# Mutating a minibinder against a LytTr DNA-binding domain

Target, the LytTr DNA-binding domain from Eubacteriales: MKDEKYIPVICGKEAAKVKVSDVVMVMKDKRKLRIVTDKKEYDYYERMERVEPFLDSRFFCCLKGCYINMEKVVSMTDQMIYFDNGFKFGLGRQNFIRARQRYKLYLKKTEINEKKACNCKQNSI

Starting minibinder: MSIAEYRRLIRRLERRLAALEREARRIAARGGSDREEQEVQRKKLRVYISHRRAERRLEAALNQ

Predicted structure:
Amino acid sequence: MKDEKYIPVICGKEAAKVKVSDVVMVMKDKRKLRIVTDKKEYDYYERMERVEPFLDSRFFCCLKGCYINMEKVVSMTDQMIYFDNGFKFGLGRQNFIRARQRYKLYLKKTEINEKKACNCKQNSI
Amino acid sequence: MSIAEYRRLIRRLERRLAALEREARRIAARGGSDREEQEVQRKKLRVYISHRRAERRLEAALNQ
């Protein structure tokens, strides 16, 4: 796969490459890092700082120690974030307002980038 | 673990998750701190992961 980014995950005796585009959420819980993907979940001893460099602009820190992938969000309503894998994530009101505002910006950027990409193809004749 | 044991585990995890969701709503309603939010969401995620794993194992057992 060209231009695919992966997070190296070493969980005791298991070692895996986790495709960044599959990641739904990364959460720090004491000494453990928990990564939820479309297919499975990883929990292992690791620092968030070791994984953060792999998390690109699709990711948003909605709580301290918690990143969500906005590309995996289907909707945000009634203080709930709904993901395309069926996971639901509730936030307090102030954190939800901030997350929804960020999600609106993400959606607008995605629309603009699609427009720019289309223009580039038209101009490259 | 038997199919019946997996079904009992899944029901227990669903009850635990529902209780944590109620706790999260109470925290949000009273304007709880970010620390309180983080802790309840950590608990929810732990239970969610256990639930996802139990569901996958039950599905595997049913296909055997």

All structures and binding changes described here were computed predictions, not measurements.

## Round 1: D34N/R56A

On the binder's second helix, Asp34 hydrogen-bonded to target Asn95, and Arg56 formed a salt bridge with target Glu41. Mutating both was predicted to impair binding, so the starting sequence remained the working design. Asn34 kept the hydrogen bond, while Ala56 made no lasting contact. Removing the long side chain at 56 may have been the cost, though neither mutation was tested alone.

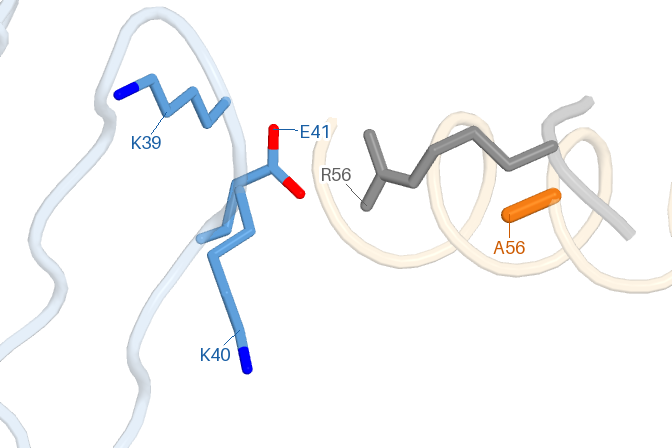
R56A near target Lys39, Lys40 and Glu41, with the old side chain in gray, the new one in orange and target residues in blue. Throughout, dashed lines are the polar contacts of just the one model drawn; the text goes by what most predictions agree on, which may be fewer bonds.

## Round 2: R42Y/Y48W

Binder Arg42 lay against target Met27 and Asp29 and hydrogen-bonded to the Lys28 backbone, while binder Tyr48 rested on target Phe87. Predicted binding was reduced, and the pair was dropped. Trp48 touched target Asn85 and Phe87. Tyr42 met target Met27 and Leu63 but left Lys28 and Asp29, and binder Asp34 lost its bond to target Asn95. The added aromatic bulk probably did not repay these polar losses.

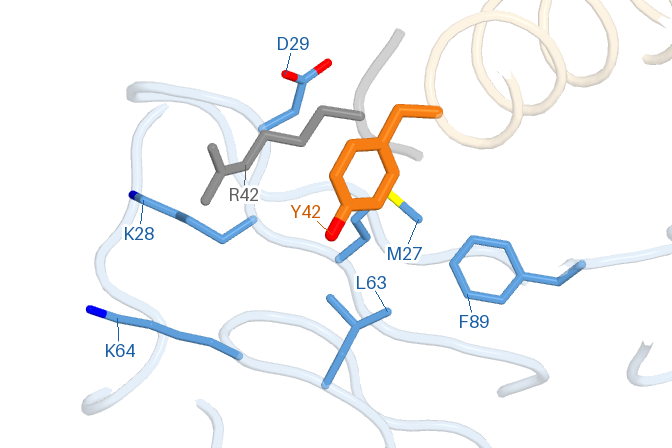
R42Y with target Met27, Lys28, Asp29 and Leu63.

## Round 3: E37Q

Binder Glu37 packed against target Leu63 and Leu91 and hydrogen-bonded to Asn95 and the Gly92 backbone. With glutamine there, predicted binding was essentially unchanged, and the mutation was not kept. Gln37 lost the Leu91 contact but made both hydrogen bonds, suggesting that they did not need a negative charge.

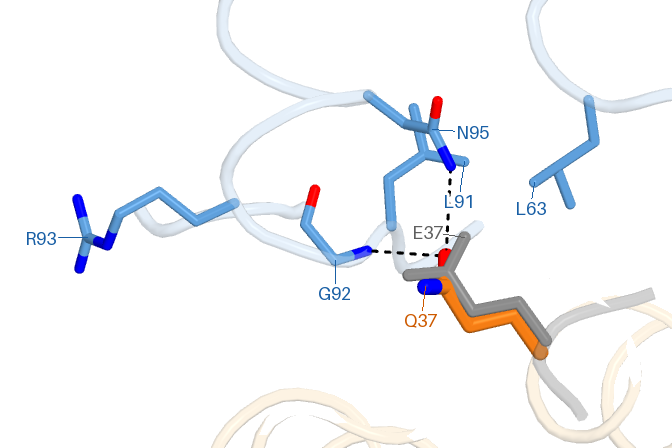
E37Q with target Leu63, Leu91, Gly92 and Asn95.

## Round 4: A29R/E37Q

The same glutamine substitution was paired with a mutation at Ala29, a first-helix binder residue with no stable target contact. The combination was predicted to improve binding and became the working design. Gln37 held all of the glutamate's contacts. Arg29 only grazed target Gln79, but the neighboring binder Ala28 now hydrogen-bonded to Gln79 through its backbone and touched target Leu91. Since E37Q alone had been neutral, A29R likely made the difference, perhaps by drawing the first helix into the interface.

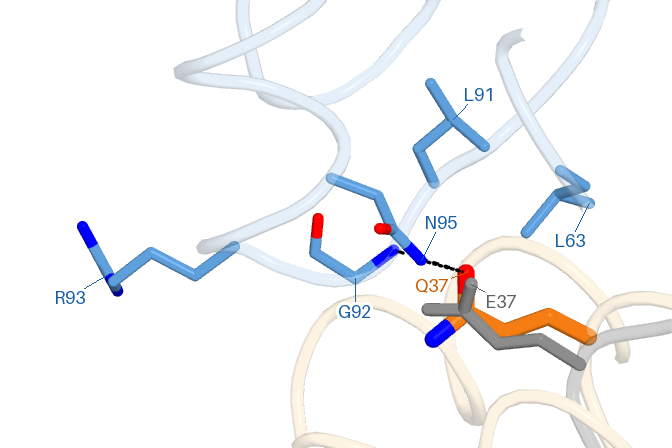
E37Q beside target Leu63, Leu91, Gly92 and Asn95.

## Round 5: R42L/I49W

Binder Arg42 still engaged target Met27, Lys28 and Asp29, and binder Ile49 sat against target Arg34 and Glu41. These mutations were predicted to diminish binding sharply and were discarded. Leu42 touched only target Leu63, Trp49 lay across target Arg34, Val36 and Phe87, and the binder shifted, undoing Ala28's new contacts. Leucine's side chain cannot hydrogen-bond, and tryptophan may have been too large for the original pose.

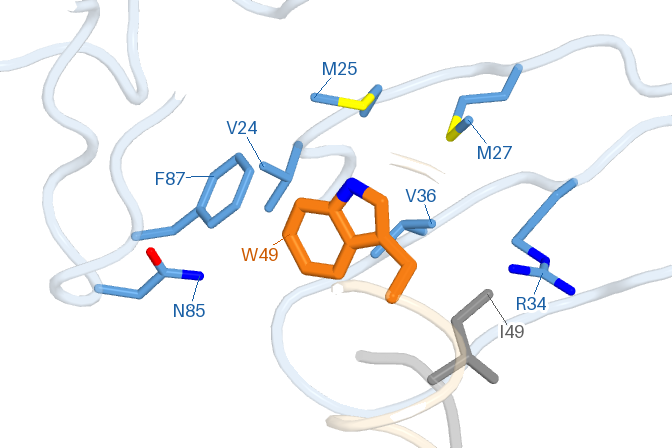
I49W among target Met25, Arg34, Val36 and Phe87.

## Round 6: Y48F

In the working design, binder Tyr48 packed on target Phe87 and hydrogen-bonded to Asn85. Removing its hydroxyl was predicted to boost binding, and Phe48 was carried forward. The ring lay against target Asn85, Gly86 and Phe87, and binder Arg53 gained a salt bridge to target Glu41. A hydroxyl must shed water to enter an interface, and its bonds here may not have covered that cost.

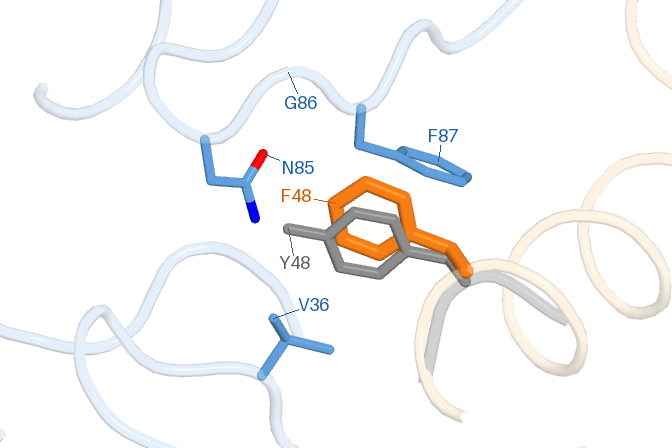
Y48F with target Asn85, Gly86 and Phe87.

## Round 7: E55K

Glu55, on the binder's second helix, had no persistent contact with the target. Reversing its charge left predicted binding about the same, and glutamate stayed. Lys55 found no partner either, which probably explained the indifference.

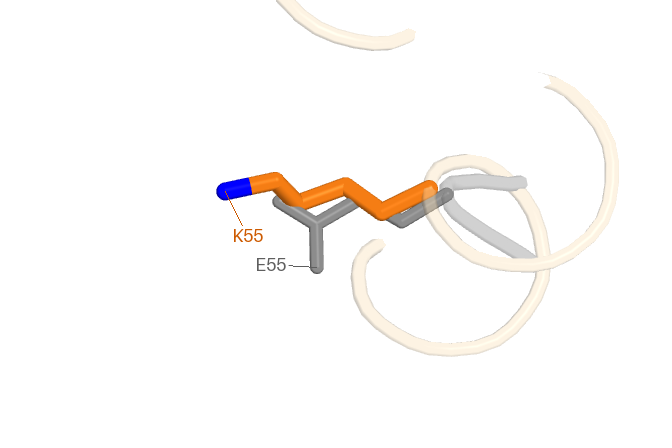
E55K, with no target residue close enough to be drawn.

## Round 8: A24S/K44F

Binder Ala24 made no regular contact, while binder Lys44 touched target Phe87 and hydrogen-bonded to the Lys88 backbone. Predicted binding was improved, and both mutations entered the working design. Ser24 bonded to the backbone of target Gly90, which binder Gln41 released, and Phe44 packed on target Phe87 and Lys88. Along the first helix, binder Glu21 gained a salt bridge to target Lys88, and binder Arg25 a hydrogen bond to target Tyr82. Either a better-anchored helix or the nonpolar ring could have been responsible.

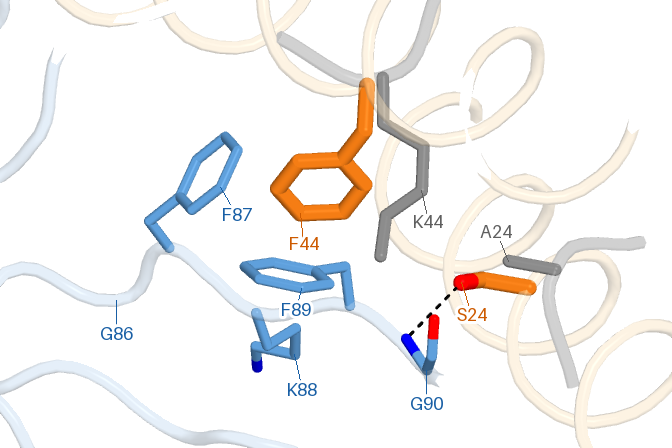
K44F and A24S along target Phe87, Lys88, Phe89 and Gly90.

## Round 9: E21N/R46F

Binder Glu21 paired with target Lys88. Binder Arg46 paired with target Asp29 and also lay against the like-charged target Arg34. Replacing both was predicted to impair binding severely, so the working design stood. Asn21 merely brushed target Met80 and Lys88, Phe46 had no lasting contact, and binder Ser24 and Ala28 lost their hydrogen bonds. Giving up two salt bridges likely outweighed any relief of repulsion between the arginines.

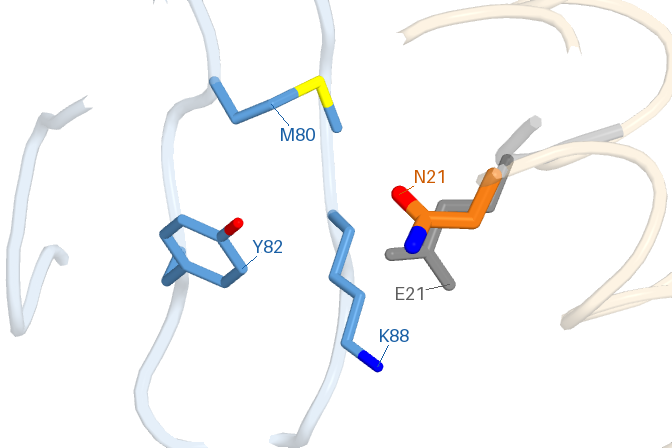
E21N near target Met80, Tyr82 and Lys88.

## Round 10: A4P

Ala4, near the start of the binder's first helix, was outside the interface. Proline made no appreciable difference to predicted binding and was not adopted. It also made no contact, and proline is often tolerated in a helix's first turn.

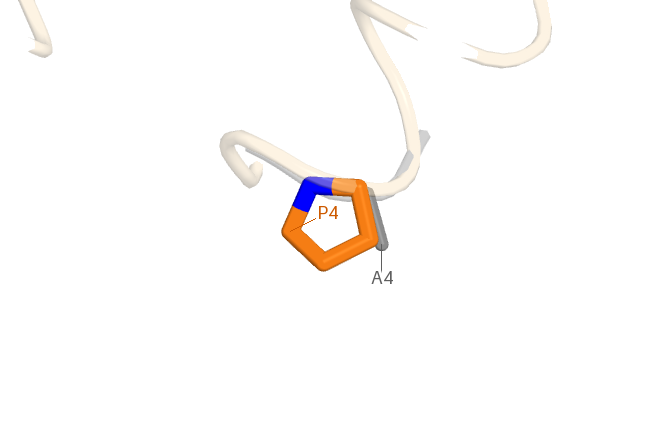
A4P, with no target residue near enough to be shown.

## Round 11: F48M/I49H

Binder Phe48 covered target Asn85, Gly86 and Phe87, and binder Ile49 touched target Glu41. Predicted binding was greatly reduced, and neither mutation was kept. Met48 reached only Phe87, and His49 made no stable contact. Farther along the helix, binder Gln37 and Arg42 lost their hydrogen bonds to the target. Trading a flat ring and a branched hydrocarbon for flexible and polar side chains may have loosened the whole helix.

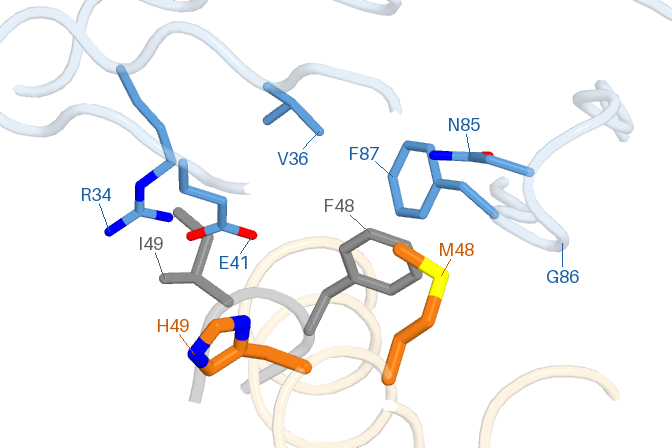
F48M and I49H near target Glu41, Asn85, Gly86 and Phe87.

## Round 12: Q41V/F44L

Binder Gln41 lay against target Met27 and Phe89, and binder Phe44 against target Phe87 and Lys88. The two smaller side chains were predicted to improve binding and joined the working design. Val41 kept the glutamine's partners, while Leu44 touched target Phe87 and Phe89. Binder Leu45 and Ile49 both gained contact with target Val36. Compact nonpolar residues probably let the helix settle against this hydrophobic patch, although their separate contributions were unknown.

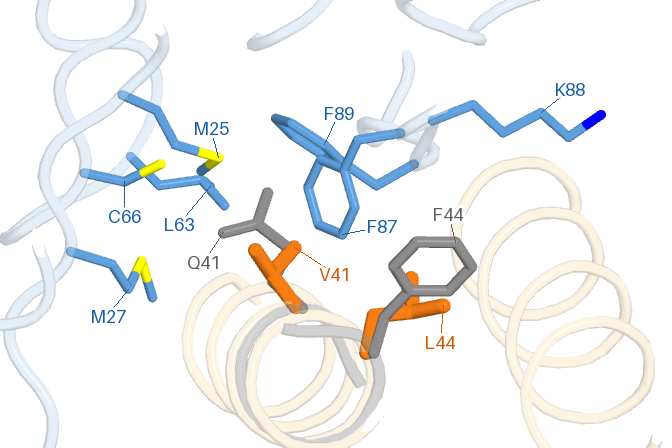
Q41V and F44L against target Met27, Phe87 and Phe89.

## Round 13: R42S/L45F

Binder Arg42 still hydrogen-bonded to the target's Lys28 backbone, and binder Leu45 nestled among target Met25, Met27, Arg34, Val36 and Phe87. Predicted binding barely moved, so the working design was retained. Phe45 touched the same residues as leucine. Ser42 hydrogen-bonded to target Asp29, while binder Gln38 took over the Lys28 bond. Unlike tyrosine and leucine at 42, serine preserved polar contact with this strand, which may explain why it was tolerated.

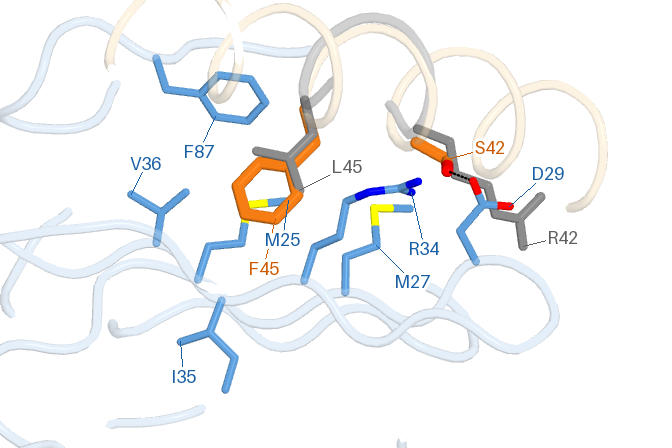
L45F and R42S with target Met25, Met27, Asp29, Val36 and Phe87.

## Round 14: D34N/R56H

Binder Asp34 still bonded to target Asn95, and binder Arg56 to target Glu41. Predicted binding was roughly unchanged, and the pair was set aside. Asn34 again kept its bond, while His56 only skimmed target Lys39, and neither it nor binder Arg53 formed a salt bridge with Glu41. The bridge from 56 thus seemed dispensable in this design, and its loss alone may not explain round 1.

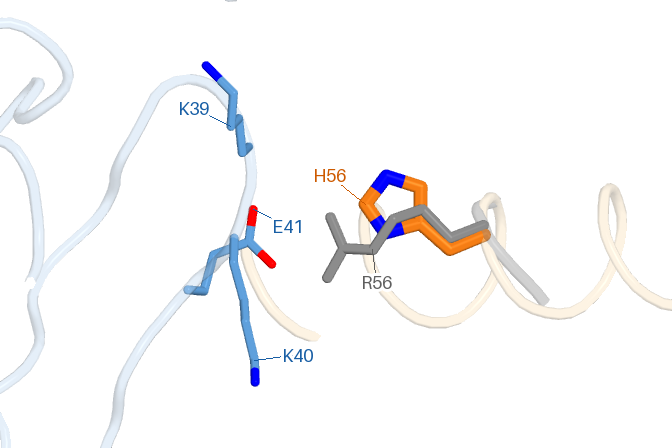
R56H near target Lys39, Lys40 and Glu41.

## Round 15: E21Q/V41Y

Binder Glu21 rested on target Lys88, and binder Val41 on target Met27 and Phe89. The double mutation was predicted to diminish binding and was rejected. Gln21 stayed on Lys88, without a charge to attract it. Tyr41 reached further, to target Cys66 and Phe87, but binder Arg42 lost its bond to the target's Lys28 backbone. Crowding at 41, the missing charge at 21, or both may have outweighed the extra contacts.

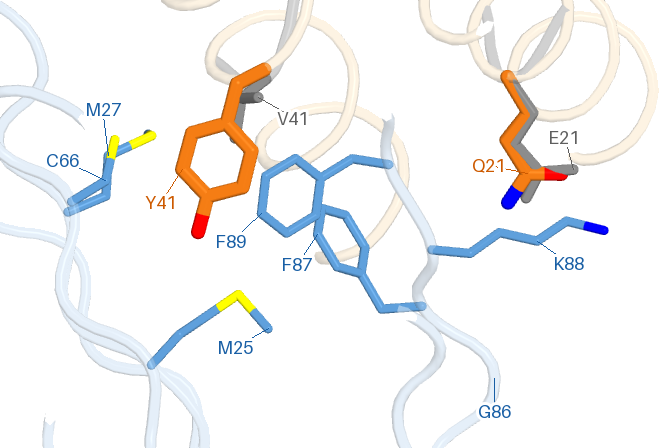
V41Y and E21Q with target Met27, Cys66, Phe87, Lys88 and Phe89.

## Round 16: R25Y

Binder Arg25 packed on target Met80 and hydrogen-bonded to Tyr82. Tyrosine left predicted binding much as it was, and arginine stayed. Tyr25 kept the Met80 contact and bonded to target Asp78 instead, apparently an even exchange.

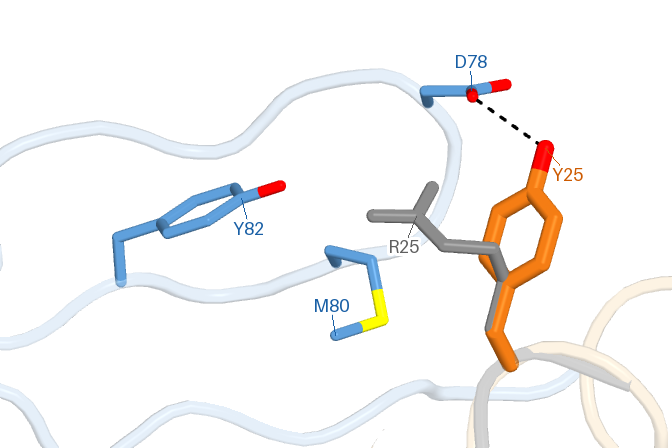
R25Y with target Asp78, Met80 and Tyr82.

## What the predictions favored

The best design came from round 12. It carried A24S, A29R, E37Q, Q41V, K44L and Y48F, and its confidently modelled complex had far better predicted binding than the start.

Final sequence: MSIAEYRRLIRRLERRLAALERESRRIARRGGSDREQQEVVRKLLRVFISHRRAERRLEAALNQ

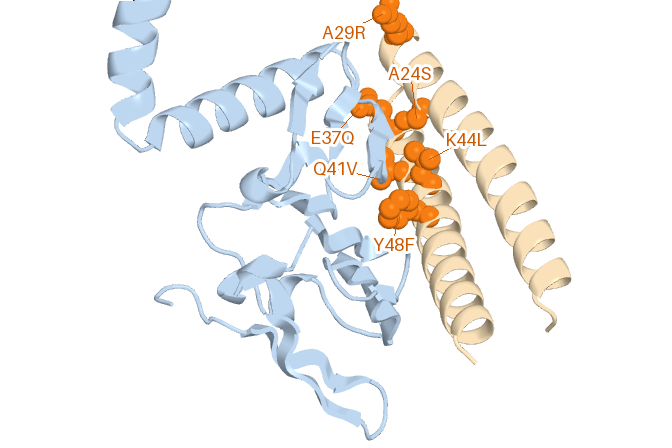
The final complex, with the target in pale blue, the binder in pale orange and side chains that differ from the start as orange spheres.

At the center, the predictions favored nonpolar binder residues against target Met25, Met27, Val36, Phe87 and Phe89: valine at 41, leucine at 44, leucine or phenylalanine at 45, phenylalanine at 48 and isoleucine at 49.

Around that core, they favored hydrogen-bonding binder residues at 34 and 37 for target Asn95 and Gly92, with no need for charge, and arginine or serine at 42 for target Lys28 or Asp29. Binder Arg46 paired with target Asp29, and Arg52, Arg53 and Arg56 with target Glu41, though that last group had some slack. The first helix added a second anchor, with Glu21, Ser24, Arg25 and Ala28 meeting target Lys88, Gly90, Tyr82 and Gln79, apparently helped by Arg29.

The choices to avoid appeared only in paired mutations, so each remained a suspect: tyrosine at 41, tyrosine or leucine at 42, tryptophan or methionine at 48, tryptophan or histidine at 49, alanine at 56, and loss of charge at 21 or 46. Overall, the predictions favored a snug hydrophobic core with its polar rim intact over added bulk.